Mutations in a minibinder against a carrier domain-containing protein

The target was a carrier domain-containing protein from Bacteroidota, or possibly one domain of it: MDKNENEIFDLIAAHVADISLDIADGPIIRSSMLSPLGMDSIGRAELIARMLEELSLTASARDFYKANNLGELAMLFANKLKEQ

The starting design was a 92-residue minibinder: SLEDYMRQLREDVPFIPKTLERLAKLRPSERKEILRNLREMAIEKGEDLLENGSTEEEAEEILSKQNELLRYARAFLAGKEPENAEEALAEN

Structure prediction before any mutation:
Amino acid sequence: MDKNENEIFDLIAAHVADISLDIADGPIIRSSMLSPLGMDSIGRAELIARMLEELSLTASARDFYKANNLGELAMLFANKLKEQ
Amino acid sequence: SLEDYMRQLREDVPFIPKTLERLAKLRPSERKEILRNLREMAIEKGEDLLENGSTEEEAEEILSKQNELLRYARAFLAGKEPENAEEALAEN
Repeated sequence: MDKNENEIFDLIAAHVADISLDIADGPIIRSSMLSPLGMDSIGRAELIARMLEELSLTASARDFYKANNLGELAMLFANKLKEQ
Repeated sequence: SLEDYMRQLREDVPFIPKTLERLAKLRPSERKEILRNLREMAIEKGEDLLENGSTEEEAEEILSKQNELLRYARAFLAGKEPENAEEALAEN
């Protein structure tokens, strides 16, 4: 059974906490945007790489470029899992 | 917009050295995958700009800035000590 969107969001939040600098000062929530969490463009690419590996996805990182917040990112990953 | 994207990229620059230090602690294969993802996302940004009415020159400027970031990151990770990221990005 594939991970659902909530489980995927929890994984994203854990990776963001590990990648982000000591800037995040509050809960990591679905509406959180990556830039205010101290994630530069390289950090965003790292997050996607970690998620692709953890979920065993072969999708291109470009498929995730347009996510504006963590909830949208989780939805994109969940949709890709359904296609696999 | 292009102006918004360029502003966001410039705001990233102060964090890039710390991010690169973190990448240097990863396995080489992990670093390569992360840099590949950065390039793929920049390509998608350029395609999105063209679809939304930006000129080819504007899209090429975005890709040029991202290629300079990649060159800086690769040199940093190979043990070369380039000038800071802001200076490298500004040379275009």

Every structure and every effect on binding described here was predicted by computation, and none was measured.

The first mutant carried T19→S in the binder's first helix, where threonine had hydrogen-bonded to target D40 and rested against D40 and I42. The modelled interface improved, and this became the working design. Serine kept the hydrogen bond and the I42 contact, while binder Y5 reached target Y65 and binder L69 left I42. The hydroxyl was probably the useful part, and shedding the methyl group may have eased the fit.

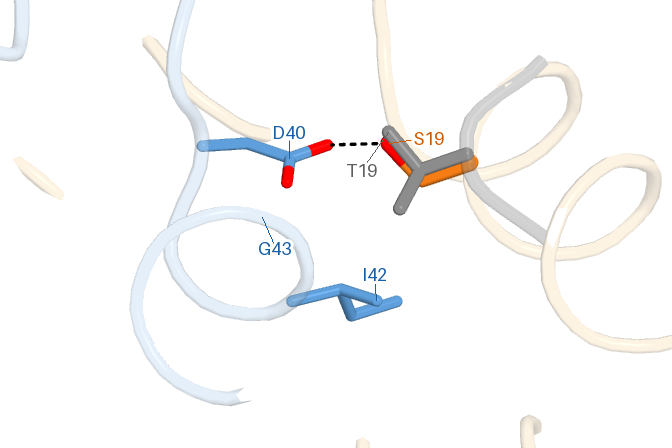
Binder T19→S beside target D40, I42 and G43, with the old side chain gray, the new one orange and target residues blue. These views use one predicted model apiece and draw its polar contacts as dashes; the text follows the consensus of the predictions, so the two can differ.

The next mutant combined D12→T and E44→F. Binder D12 had touched target D40 and hydrogen-bonded to the backbone and side chain of S41; binder E44, on the second helix, had formed a salt bridge with target R62 and leaned on Y65. The mutant ranked far lower and was dropped. No reliable binding arrangement emerged, and either polar loss could have been responsible.

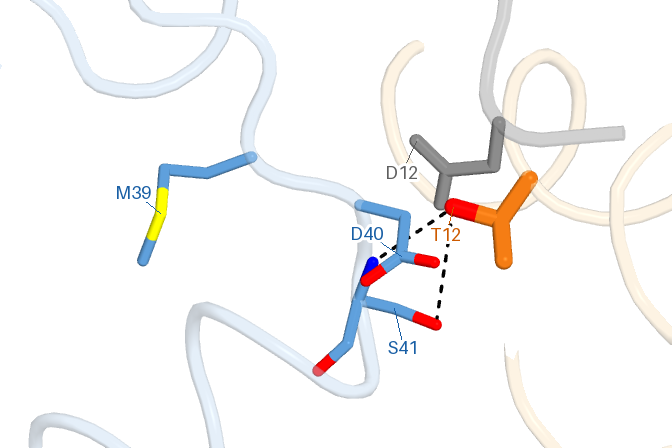
Binder D12→T with target M39, D40 and S41.

I43→Q and D48→Y both altered the second helix. Binder I43 had only grazed target R62, whereas binder D48 had a salt bridge to target K66. Predicted affinity was essentially unchanged, and the working design stayed. Tyrosine lay against K66 without the charge pairing, and glutamine found no lasting partner, suggesting that this salt bridge was replaceable.

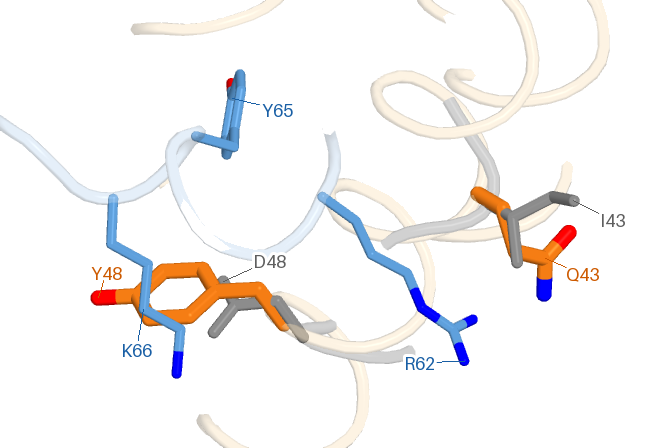
Binder D48→Y and I43→Q near target R62, Y65 and K66.

D12→A came with L20→F, removing the aspartate that bonded to target S41 and enlarging a first-helix leucine that touched target I42. The pair underperformed badly in silico and was discarded. The binder could not be placed with confidence, perhaps through lost hydrogen bonds, crowding by the ring, or both.

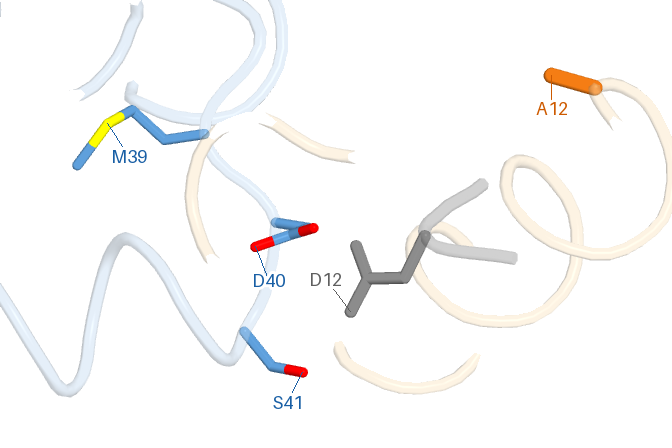
Binder D12→A, overlaid on the working design's pose, with target M39, D40 and S41.

In the mutant with I16→F and L38→A, the old isoleucine had contacted target D40 and I42, and the old leucine target S41 and A45. Predicted affinity was far lower, so neither mutation was kept. The complex was too uncertain to read, although adding bulk on the first helix while removing it from the second may have spoiled their joint fit.

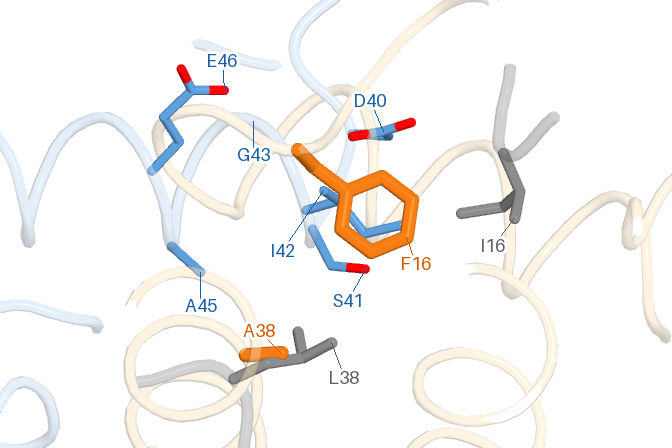
Binder I16→F and L38→A, overlaid on the working design's pose, with target D40, S41, I42 and A45.

I16→L was then paired with K45→L, changing the isoleucine over target D40 and I42 and a second-helix lysine lying against target Y65. The modelled interface deteriorated, and the pair was set aside. Binder L16 retained I42 but lost D40; binder L45 still met Y65, but binder Y5 no longer packed there. Isoleucine's branching may fit better, though the lysine's removal could also have mattered.

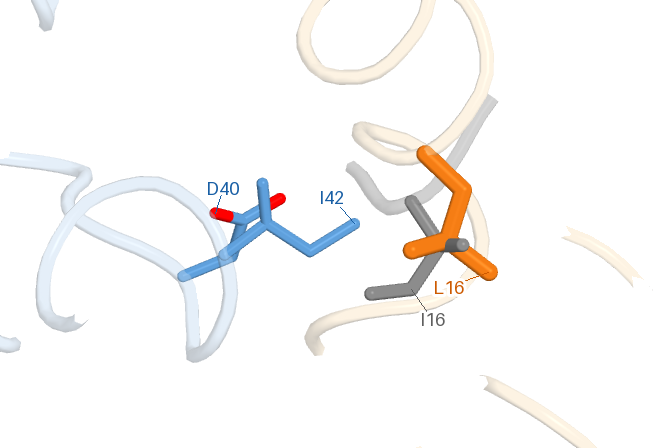
Binder I16→L beside target D40 and I42.

L26→S and E44→I replaced a loop leucine that brushed target E46 and the glutamate paired with target R62. This mutant ranked far below the working design and was rejected. It had no dependable docked position, so contacts offered no explanation. Isoleucine suits a helix somewhat less well, and the leucine may have supported the binder's own fold.

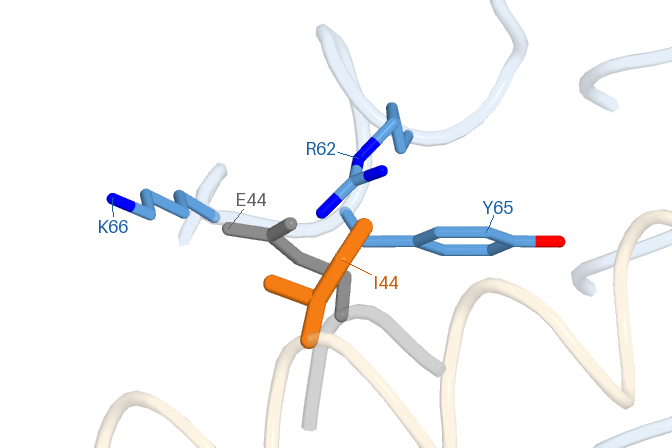
Binder E44→I with target R62, Y65 and K66.

N37→T and E40→N sat one turn apart on the second helix. Binder N37 had hydrogen-bonded to the backbone of target A45 and touched A61, while binder E40 had bonded to target S60 and the backbone of A61. Predicted affinity fell sharply, and both mutations were left behind. No clear binding mode remained, possibly because the shorter side chains could not reach those partners.

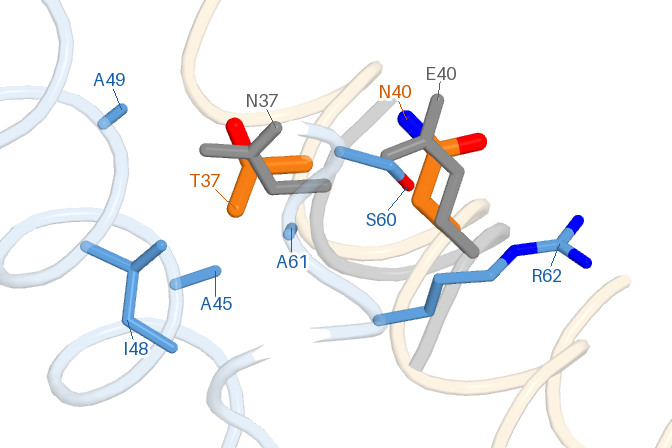
Binder N37→T and E40→N facing target A45, S60 and A61.

I34→L, alone, changed a second-helix residue that sat against target A45 and E46. It underperformed by a wide margin in silico and was not retained. The prediction gave no trustworthy complex. Because leucine and isoleucine are isomers, the likely issue was shape: this site seemed to prefer a branch close to the backbone.

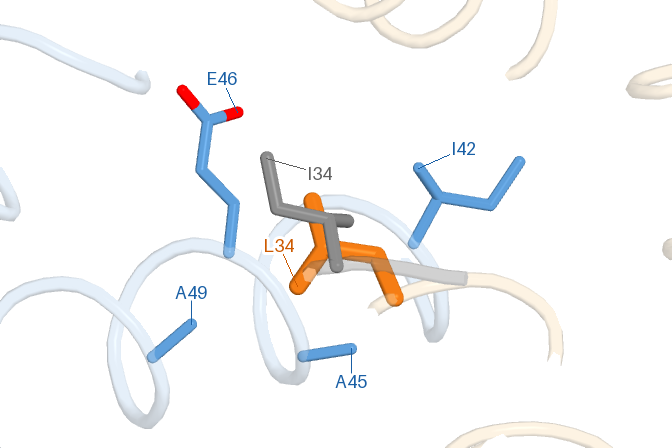
Binder I34→L among target I42, A45, E46 and A49.

L38→V and E44→A shortened the leucine touching target S41 and A45 and the glutamate touching target R62 and Y65. The mutant ranked higher and became the working design. Valine now met target S41 and I42, while alanine stayed against R62 and Y65 without a salt bridge. Binder Y5 let go of Y65, and binder E40 lost its bond to the target A61 backbone. Smaller side chains may have seated the helix better. Neither mutation could be credited alone, but the salt bridge was evidently dispensable here.

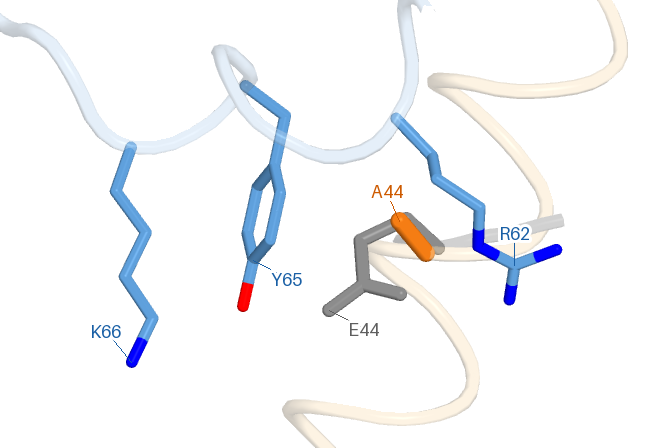
Binder E44→A with target R62, Y65 and K66.

N37→M and Q66→S replaced the asparagine bonded to the target A45 backbone and a third-helix glutamine bonded to target S41. Predicted affinity was higher, and both were carried forward. Methionine spread across target A45, I48, A49 and A61, while serine made no persistent contact. Binder M41 gained target A45, and binder R22 traded a salt bridge with target D18 for a hydrogen bond to the backbone of target I19. Covering a nonpolar patch plausibly outweighed the lost hydrogen bonds, although methionine was never tested alone.

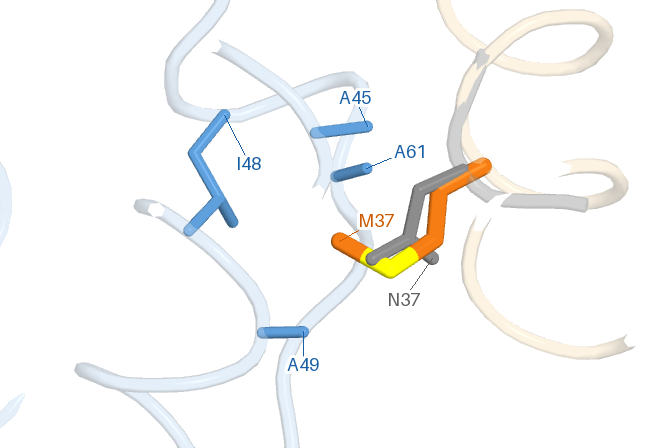
Binder N37→M with target A45, I48, A49 and A61.

F15→K put a charge on the first helix, where a ring had rested on target G38 and D40. The modelled interface deteriorated, so phenylalanine stayed. Lysine reached the same residues, but binder D12 lost a hydrogen bond to target S41. A flat ring may cover this loop better than a flexible chain, even with an acidic residue nearby.

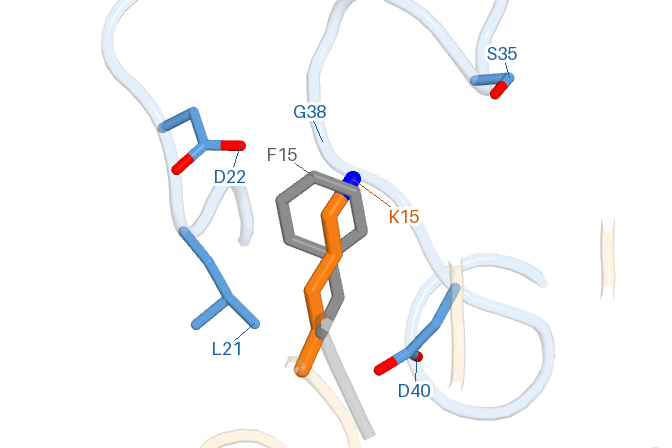
Binder F15→K near target D22, G38 and D40.

Then came R22→W with A44→S. The first-helix arginine had a salt bridge to target E46 and its bond to the target I19 backbone; the alanine lay against target R62 and Y65. The mutant ranked far lower and was abandoned. Its placement on the target was uncertain. Tryptophan's bulk and lack of charge offered one explanation, though serine might also have weakened the second helix.

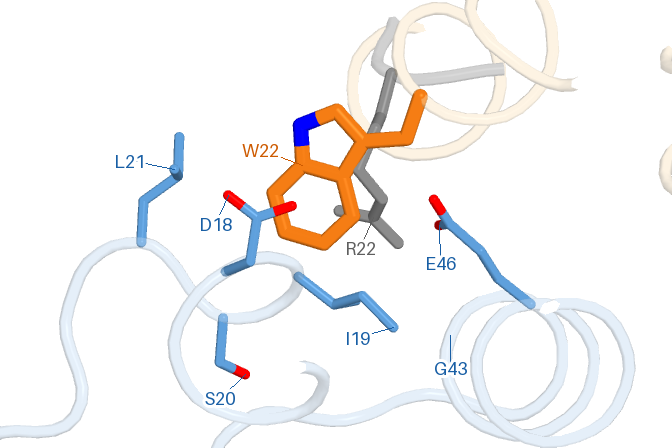
Binder R22→W near target D18, I19 and E46.

E40→R reversed the charge of the binder residue hydrogen-bonded to target S60. Predicted affinity was much lower, and glutamate was retained. Arginine found no stable partner, and binder M41 lost target A61. Arginine's side chain cannot replace a hydrogen-bond acceptor, and nearby target R62 may have repelled it.

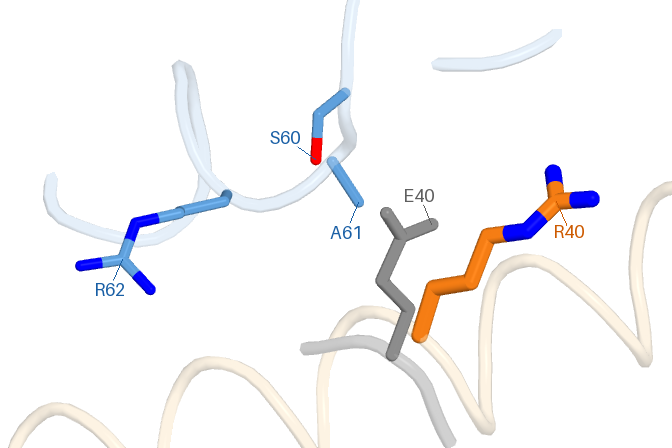
Binder E40→R beside target S60, A61 and R62.

E40→P and M41→T changed that same glutamate and the neighboring methionine, which had contacted target A45, I48, A61 and Y65. The pair underperformed severely in silico and was not adopted. No convincing complex was obtained. Proline may have distorted the helix, and threonine was probably too short to span that surface.

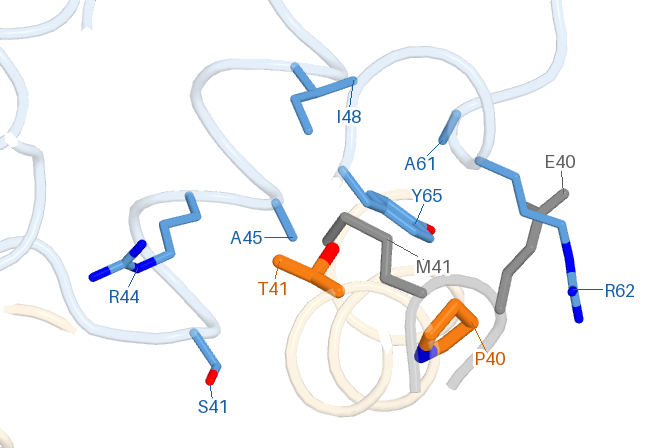
Binder M41→T and E40→P facing target A45, I48, A61 and Y65.

S19→Y placed a large ring where serine had hydrogen-bonded to target D40 and touched I42. The modelled interface deteriorated greatly, and serine stayed. Tyrosine instead contacted target I19, G38 and G43 and bonded to the G38 backbone. Meanwhile binder F15 lost target G38 and D40, and binder Q8 lost target R44. The ring seemed to make its own contacts at its neighbors' expense.

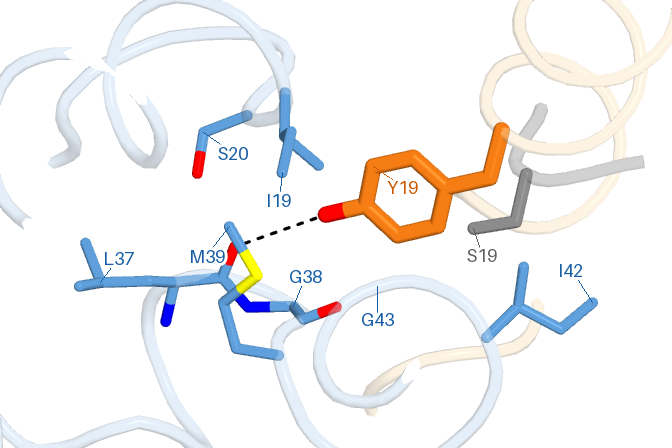
Binder S19→Y among target I19, G38, I42 and G43.

The best design overall carried T19→S, N37→M, L38→V, E44→A and Q66→S, ranked far higher than the start, and had a confidently predicted interface: SLEDYMRQLREDVPFIPKSLERLAKLRPSERKEILRMVREMAIAKGEDLLENGSTEEEAEEILSKSNELLRYARAFLAGKEPENAEEALAEN

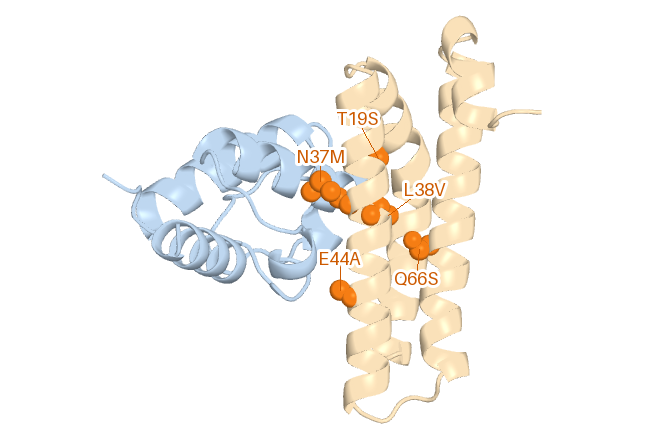
The final complex, with the target pale blue, the binder pale orange and side chains that differ from the start as orange spheres.

Taken together, the predictions favored a closely fitted nonpolar center. Binder I16, L20, L23 and V38 surrounded target I42, binder I34 lay against target E46, and the binder's long, flexible M37 and M41 covered target A45, I48 and A61. They also favored a ring at binder position 15, a small hydroxyl-bearing side chain at 19, and alanine at 44 alongside valine at 38. Around that center, the preferred design kept the acidic binder residues D12 and E40 bonded to target S41 and S60, respectively, and binder R22 paired with target E46; of these three, only E40 was tested alone. Salt bridges from binder positions 44 and 48 appeared less important.

The predictions disfavored a bulky ring at binder position 19, lysine at 15, arginine at 40 and even leucine at 34. Less certainly, because the mutations came in pairs, they argued against replacing binder D12, I16, R22 or M41, or putting proline in the second helix.